A methionine flanked by acidic residues, in a helix near the start of the chain, marks the binding site on the target, an XRE family transcriptional regulator from Pseudomonadota. The binder is a nanobody, numbered sequentially along its chain. All structures and binding effects described here are computed, and none is measured.

Target sequence: MRMRSELMMSLDDLIKKKAWTQAEAARHLGITQPRVSELVNGKIQLFSLDQLMTLLARAGYRVEMKVKKIRAQKRAA

Starting nanobody: QVQLQESGGGSVQAGGSLRLSCVASGSISSFFSMDWYRQAPGKQRELVAGIISESILLYGDFVKGRFTISRDNAKNTVYLQMDSLKPEDTAVYYCAALRGGFGPGRRKYWGHGTQVTVSS

Backbone model:
Amino acid sequence: MRMRSELMMSLDDLIKKKAWTQAEAARHLGITQPRVSELVNGKIQLFSLDQLMTLLARAGYRVEMKVKKIRAQKRAA
Amino acid sequence: QVQLQESGGGSVQAGGSLRLSCVASGSISSFFSMDWYRQAPGKQRELVAGIISESILLYGDFVKGRFTISRDNAKNTVYLQMDSLKPEDTAVYYCAALRGGFGPGRRKYWGHGTQVTVSS
């Protein structure tokens, strides 16, 4: 399950909805422009789940986990 | 081809509750997420809540604690339980579904909307 991919797509969708340039997104999310570029290009391996949840919180959105087996797995694909 | 149909909108007094439903037709197994958006007159459409797989829920801070998103996979239906409604929740509510990942295969589908009106 690729939870990080799904959160990244949610952030990308919000950036597009807001019509932000990458510079504007960087400012609103509190990260650098190169970091925004990594985000919108789906560089999933460069982001942790915690980092993505933080970015969503800065955008005004809260993430909740519904199921209890969330991070028992540590295996790379 | 995906079609989304919202239902459950209507008029209620402030403090009331409504339950919105969104039924998807077509192949549901390829959806990454299903979301609720809303658009009030003169305002931009905004994400209200999303469900990403069965384990991740996303809510806008403005609805914290008042709305609950859920999904019935067997019925290809997403719900939005809206409690403690306020006049500022008045809007057309849209169901959206996301298929595909990053790249050219990524598609977002929209329903036609259902009106929610909350009077004081």

Initially, the binder's CDR3 covers that methionine, Met9, and forms salt bridges with the target's Asp12 and Asp13, while CDR2 pairs backbone to backbone with the target strand from Arg62 to Lys66. Every mutation is in the binder, and each variant is built on and compared with the best design so far, the incumbent.

Glutamate in place of Tyr59, with serine in place of Arg106, is expected to lower affinity greatly. No reliable pose emerges. Tyr59 lay against the target's Glu64, which glutamate could repel, and Arg106 paired with the target's Asp12, so either mutation may be responsible.

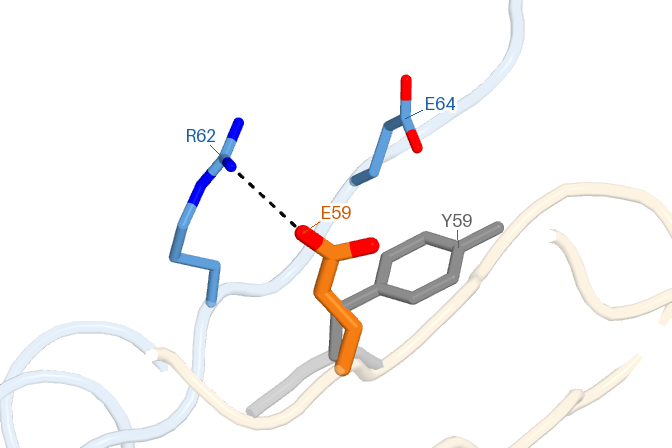
Glutamate in place of Tyr59 near Arg62 and Glu64, with the old side chain gray, the new one orange and target residues blue. These views use one predicted model apiece and draw its polar contacts as dashes; the description keeps to bonds found in a majority of the models.

For glycine in place of Ser55 and tyrosine in place of Phe102, the predicted consequence is little difference in binding. Gly55 keeps the backbone hydrogen bond to the target's Lys66. Tyr102, in CDR3, still rests on the target's Met8, Met9 and Gly42, and hydrogen bonds to the backbone of Met8 and Leu39.

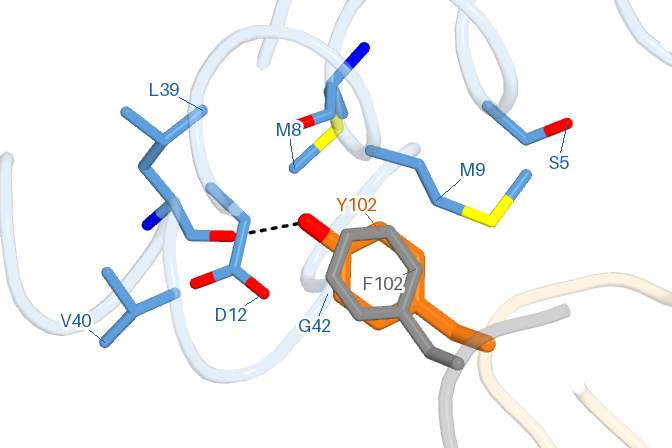
Tyrosine in place of Phe102, with the target's Met8, Met9, Leu39 and Gly42.

The binder bearing alanine in place of Ile52 and phenylalanine in place of Arg106 is predicted to engage the target far less tightly. Its pose is uncertain. Alanine shortens a CDR2 side chain that touched the target's Glu6, and phenylalanine cannot form the salt bridge to Asp12, but their effects cannot be separated.

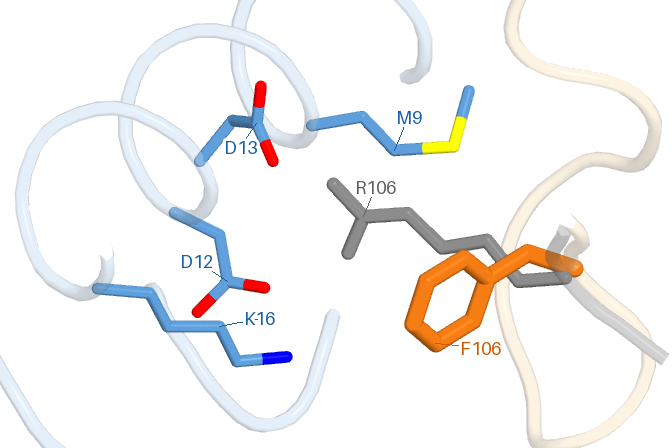
Phenylalanine in place of Arg106, laid onto the incumbent's pose beside the target's Met9, Asp12 and Asp13.

With tyrosine in place of Phe102 alone, computed binding is about level with the incumbent. The hydrogen bonds to the target's backbone reappear, while contact with Asp12 is lost. The added hydroxyl may only repay the cost of shedding its water.

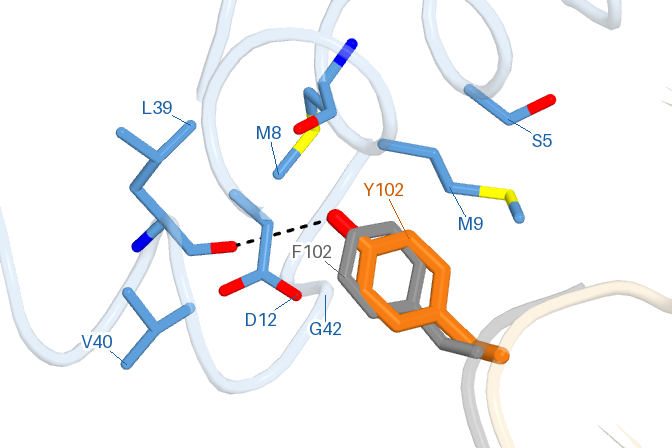
Tyrosine in place of Phe102 among the target's Met8, Met9, Asp12 and Leu39.

Methionine in place of Leu58, with glutamine in place of Gly100, makes the modelled binder stick less tightly. Leu58 occupied a hydrophobic patch formed by the target's Leu56, Tyr61 and Val63, and methionine trades Val63 for Ser10. Gln100 finds no lasting partner where glycine grazed Met9.

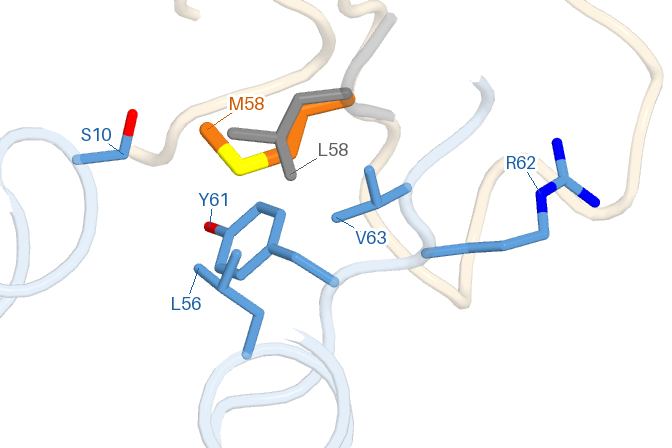
Methionine in place of Leu58, with the target's Ser10, Leu56, Tyr61 and Val63.

Glutamine in place of Ser55, with tryptophan in place of Leu58, seems to hurt predicted binding. Gln55 adds packing on the target's Met3 and Lys68. However, Trp58 leaves the target's Tyr61, and the binder's framework residue Leu47 loses its backbone hydrogen bond to that tyrosine, perhaps because the large ring displaces it.

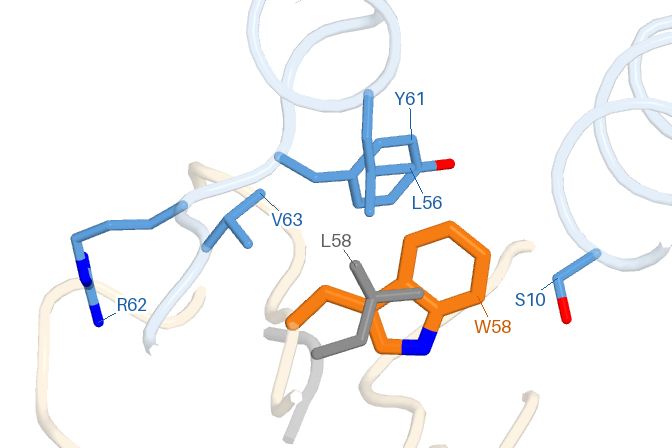
Tryptophan in place of Leu58, with the target's Leu56, Tyr61 and Val63.

Tryptophan in place of Tyr59 is expected to lower affinity. It keeps the backbone pairing with the target's Arg62 and hydrogen bonds to Glu64, where tyrosine packed. The bond from the binder's Leu47 to Tyr61 disappears again, suggesting that extra bulk disturbs the fit along the strand.

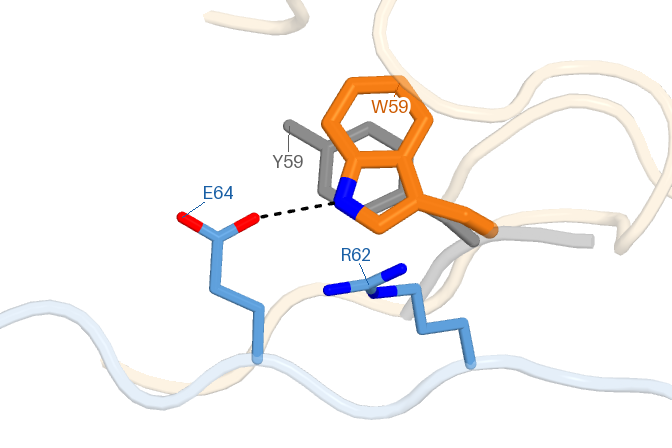
Tryptophan in place of Tyr59 beside the target's Arg62 and Glu64.

Valine in place of Ile52 and phenylalanine in place of Leu58 bring a predicted loss in binding. Val52 still touches the target's Glu6. Phe58 reaches the target's Leu7 and Ser10 but, like tryptophan, gives up Tyr61, and the Leu47 bond goes too.

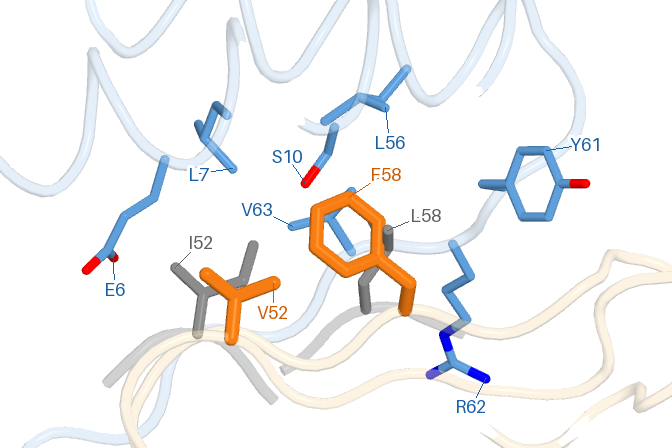
Phenylalanine in place of Leu58 and valine in place of Ile52, with the target's Glu6, Leu7 and Tyr61.

The binder bearing valine in place of Leu58 and tyrosine in place of Leu98 is predicted to hold the target less tightly. Tyr98, in CDR3, stays on Met9 and adds a hydrogen bond to Asp13. The smaller Val58 retains only the target's Tyr61, and the Leu47 bond is again absent.

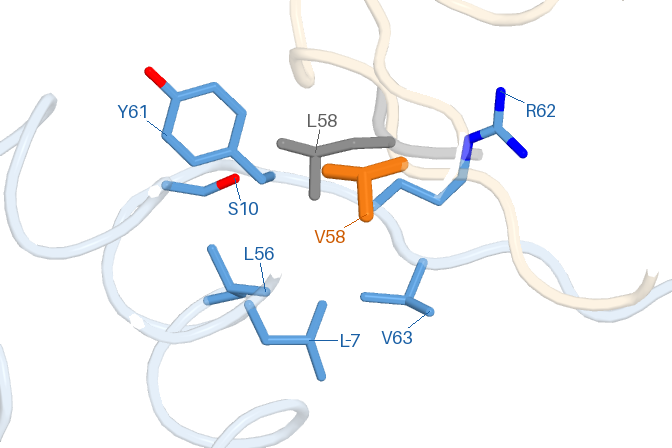
Valine in place of Leu58, with the target's Leu56, Tyr61 and Val63.

With isoleucine in place of Leu58 and arginine in place of Leu98, computed binding goes up. Ile58 packs on the target's Leu7 and Tyr61, and the Leu47 bond survives. Arg98 keeps leucine's contact with Met9 while adding salt bridges to Glu6 and Asp13 and a hydrogen bond to Ser10. A long, positive side chain plausibly suits this acidic helix, although neither mutation is tested alone. Both enter the new incumbent.

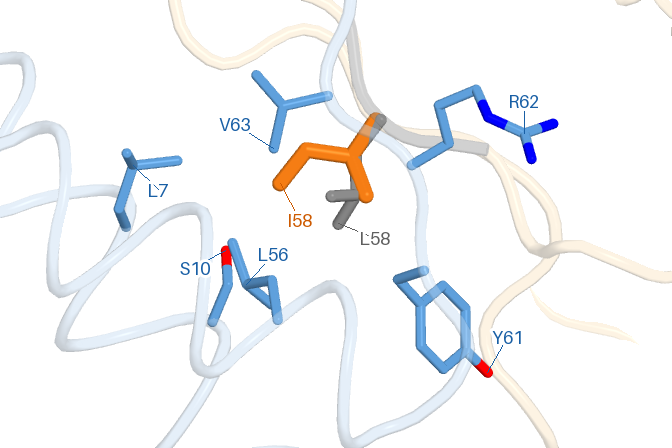
Isoleucine in place of Leu58, with the target's Leu7, Leu56 and Tyr61.

Tyrosine in place of Arg106 makes the modelled binder stick less tightly. In the incumbent this arginine lies on Met9 and pairs with both Asp12 and Asp13. Tyrosine offers a neutral hydrogen bond to Asp13 and packs on the target's Lys16, and the binder's Arg98 also loses its salt bridge to Glu6.

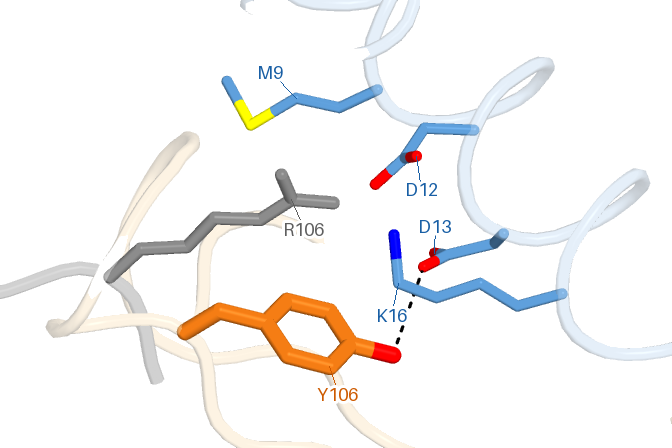
Tyrosine in place of Arg106, with the target's Asp12, Asp13 and Lys16.

Glycine in place of Phe32 appears to hurt predicted binding severely. This CDR1 ring now packs on the target's Arg2 and Glu6, whereas glycine scarcely reaches Glu6. The binder's Phe102 also leaves Met8 and Met9, so the ring may help to position CDR3.

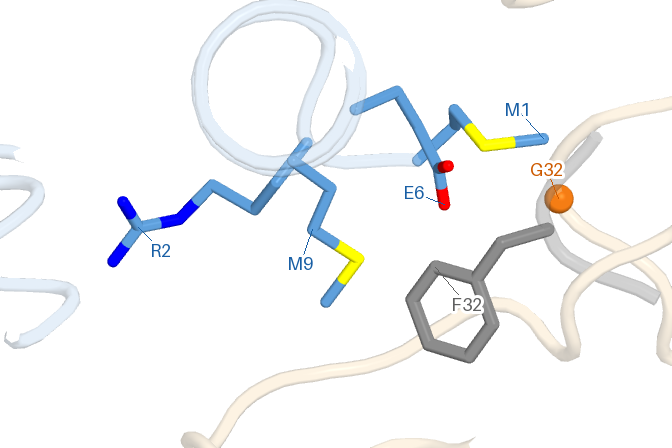
Glycine in place of Phe32, with the target's Arg2, Glu6 and Met9.

Phenylalanine in place of Ile56 is expected to lower affinity. It keeps isoleucine's contacts with the target's Met3 and Met65 and adds Leu49 and Val63, but the binder's Ile58 loses Leu7 and Arg98 loses Ser10. The wider contact may come at its neighbors' expense.

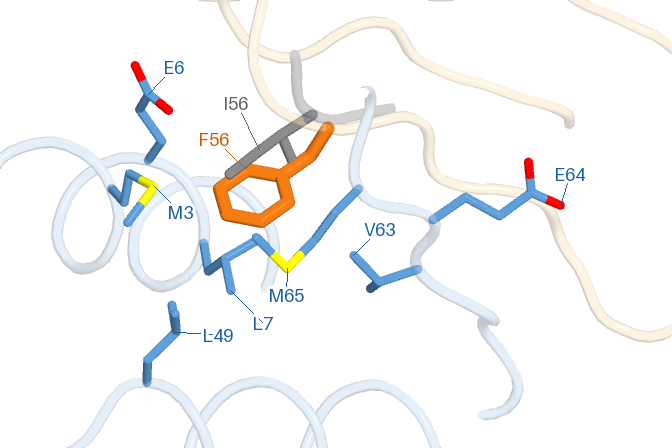
Phenylalanine in place of Ile56, with the target's Met3, Leu49, Val63 and Met65.

Histidine in place of Phe32 and leucine in place of Ser33 bring a predicted gain in binding, and both are carried forward. His32 preserves the ring's packing on the target's Arg2 and Glu6 and adds a hydrogen bond to Arg2. Leu33 gives up serine's hydrogen bond to Glu6 and only brushes the helix.

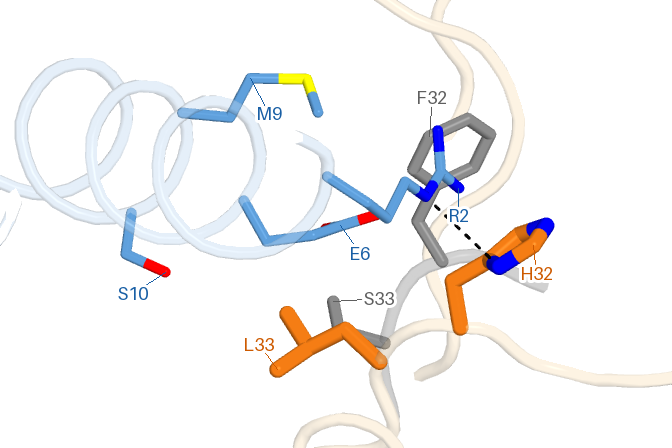
Histidine in place of Phe32 and leucine in place of Ser33, with the target's Arg2, Glu6 and Ser10.

The binder bearing tyrosine in place of Arg106 is predicted to engage the target less tightly than this new incumbent. Tyrosine removes a positive charge near the target's Lys16 and packs on that residue, but the salt bridges to Asp12 and Asp13 apparently matter more.

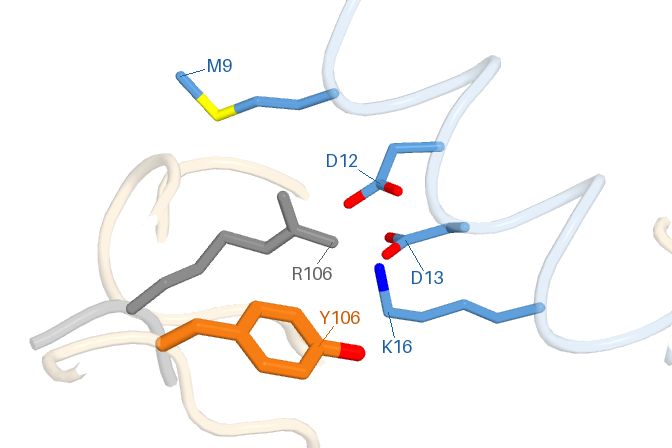
Tyrosine in place of Arg106 near the target's Asp12, Asp13 and Lys16.

With glycine in place of Ser55, computed binding falls sharply. The backbone bond to the target's Lys66 persists, and the binder's Ile58 merely shifts from the target's Leu7 to its Leu56. These contacts do not explain so large a loss. Since Gly55 was tolerated earlier alongside Tyr102, its effect appears to depend on context.

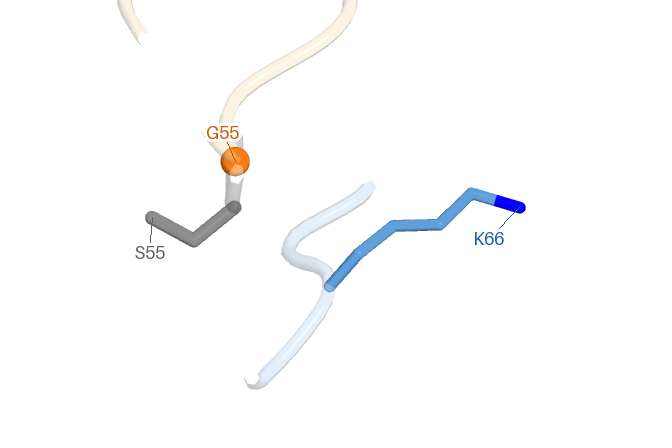
Glycine in place of Ser55 beside the target's Lys66.

Leucine in place of Ile56 makes the modelled binder stick far less tightly. Leucine keeps the target's Met3 and Met65 and adds Val63, yet the binder's Ile58 leaves Leu7, and Arg98 loses both Met9 and the backbone of Glu6. Together with the phenylalanine result, this suggests that isoleucine's branching near the backbone matters more than hydrophobicity alone.

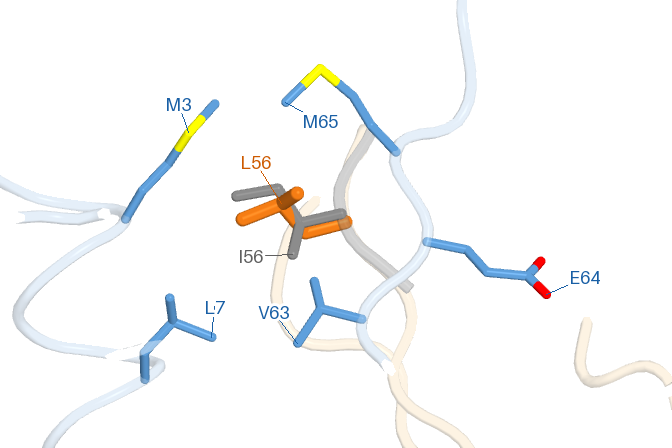
Leucine in place of Ile56, with the target's Met3, Val63 and Met65.

Serine in place of Leu33 seems to help predicted binding, and this reversion becomes the incumbent. Serine barely reaches the target's Glu6 and the binder's Ile58 loses Leu7, so the contacts offer no explanation. The variant does isolate His32, which is now the only difference from the earlier Phe32 incumbent and so accounts for the gain over it.

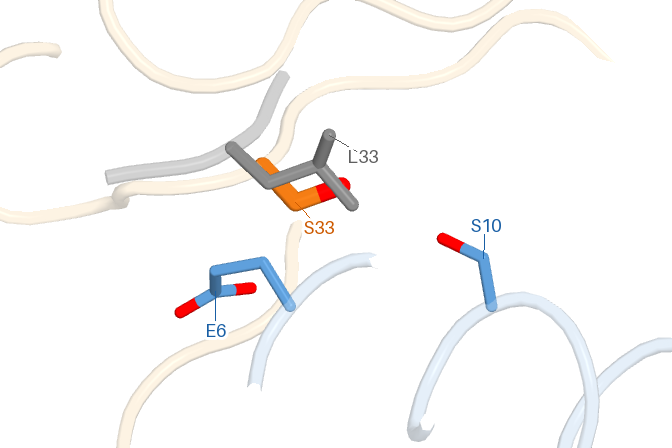
Serine in place of Leu33, with the target's Glu6 and Ser10.

Tyrosine in place of Arg106 is expected to lower affinity in this background too. The ring packs on the target's Met9, as arginine did, but the salt bridges to Asp12 and Asp13 vanish, again pointing to the importance of charge.

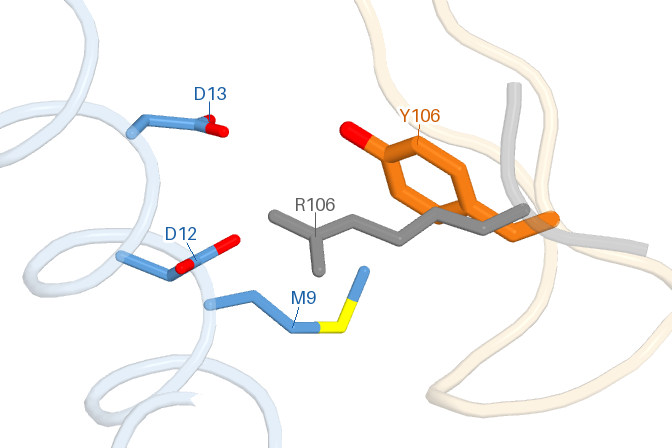
Tyrosine in place of Arg106, with the target's Met9, Asp12 and Asp13.

The best design overall therefore carries His32, Ile58 and Arg98. Its interface is modelled with confidence, and it is predicted to bind far better than the starting nanobody.

Final nanobody: QVQLQESGGGSVQAGGSLRLSCVASGSISSFHSMDWYRQAPGKQRELVAGIISESILIYGDFVKGRFTISRDNAKNTVYLQMDSLKPEDTAVYYCAARRGGFGPGRRKYWGHGTQVTVSS

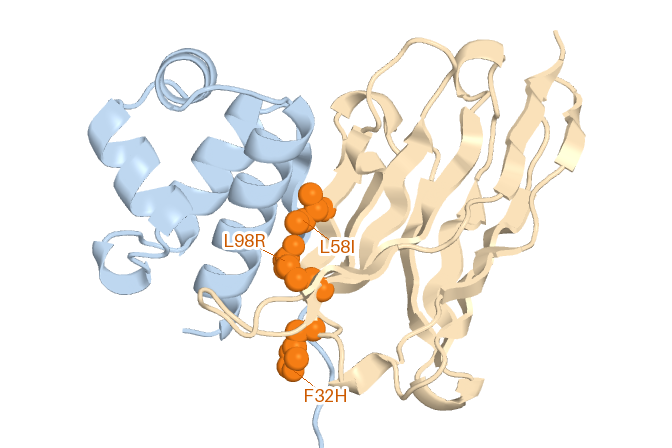
The final complex, with the target pale blue, the binder pale orange and side chains that differ from the start as orange spheres.

Against this target, the predictions favor a binder that covers Met9 while supplying positive charge to Glu6, Asp12 and Asp13. Arginines at binder positions 98 and 106 do both, supported by Lys108. Position 102 accepts phenylalanine or tyrosine, and position 32 favors a ring that can hydrogen bond to the target's Arg2, with serine preferred to leucine beside it. Along the target's strand, the predictions favor intact backbone pairing, with the binder's Ser55, Ile56 and Tyr59 retained and leucine or isoleucine at 58 against the target's Tyr61. They disfavor removing the charge at 106, glycine at 32 or, in the improved binder, at 55, and larger aromatic side chains in CDR2, whose new contacts repeatedly come with losses elsewhere.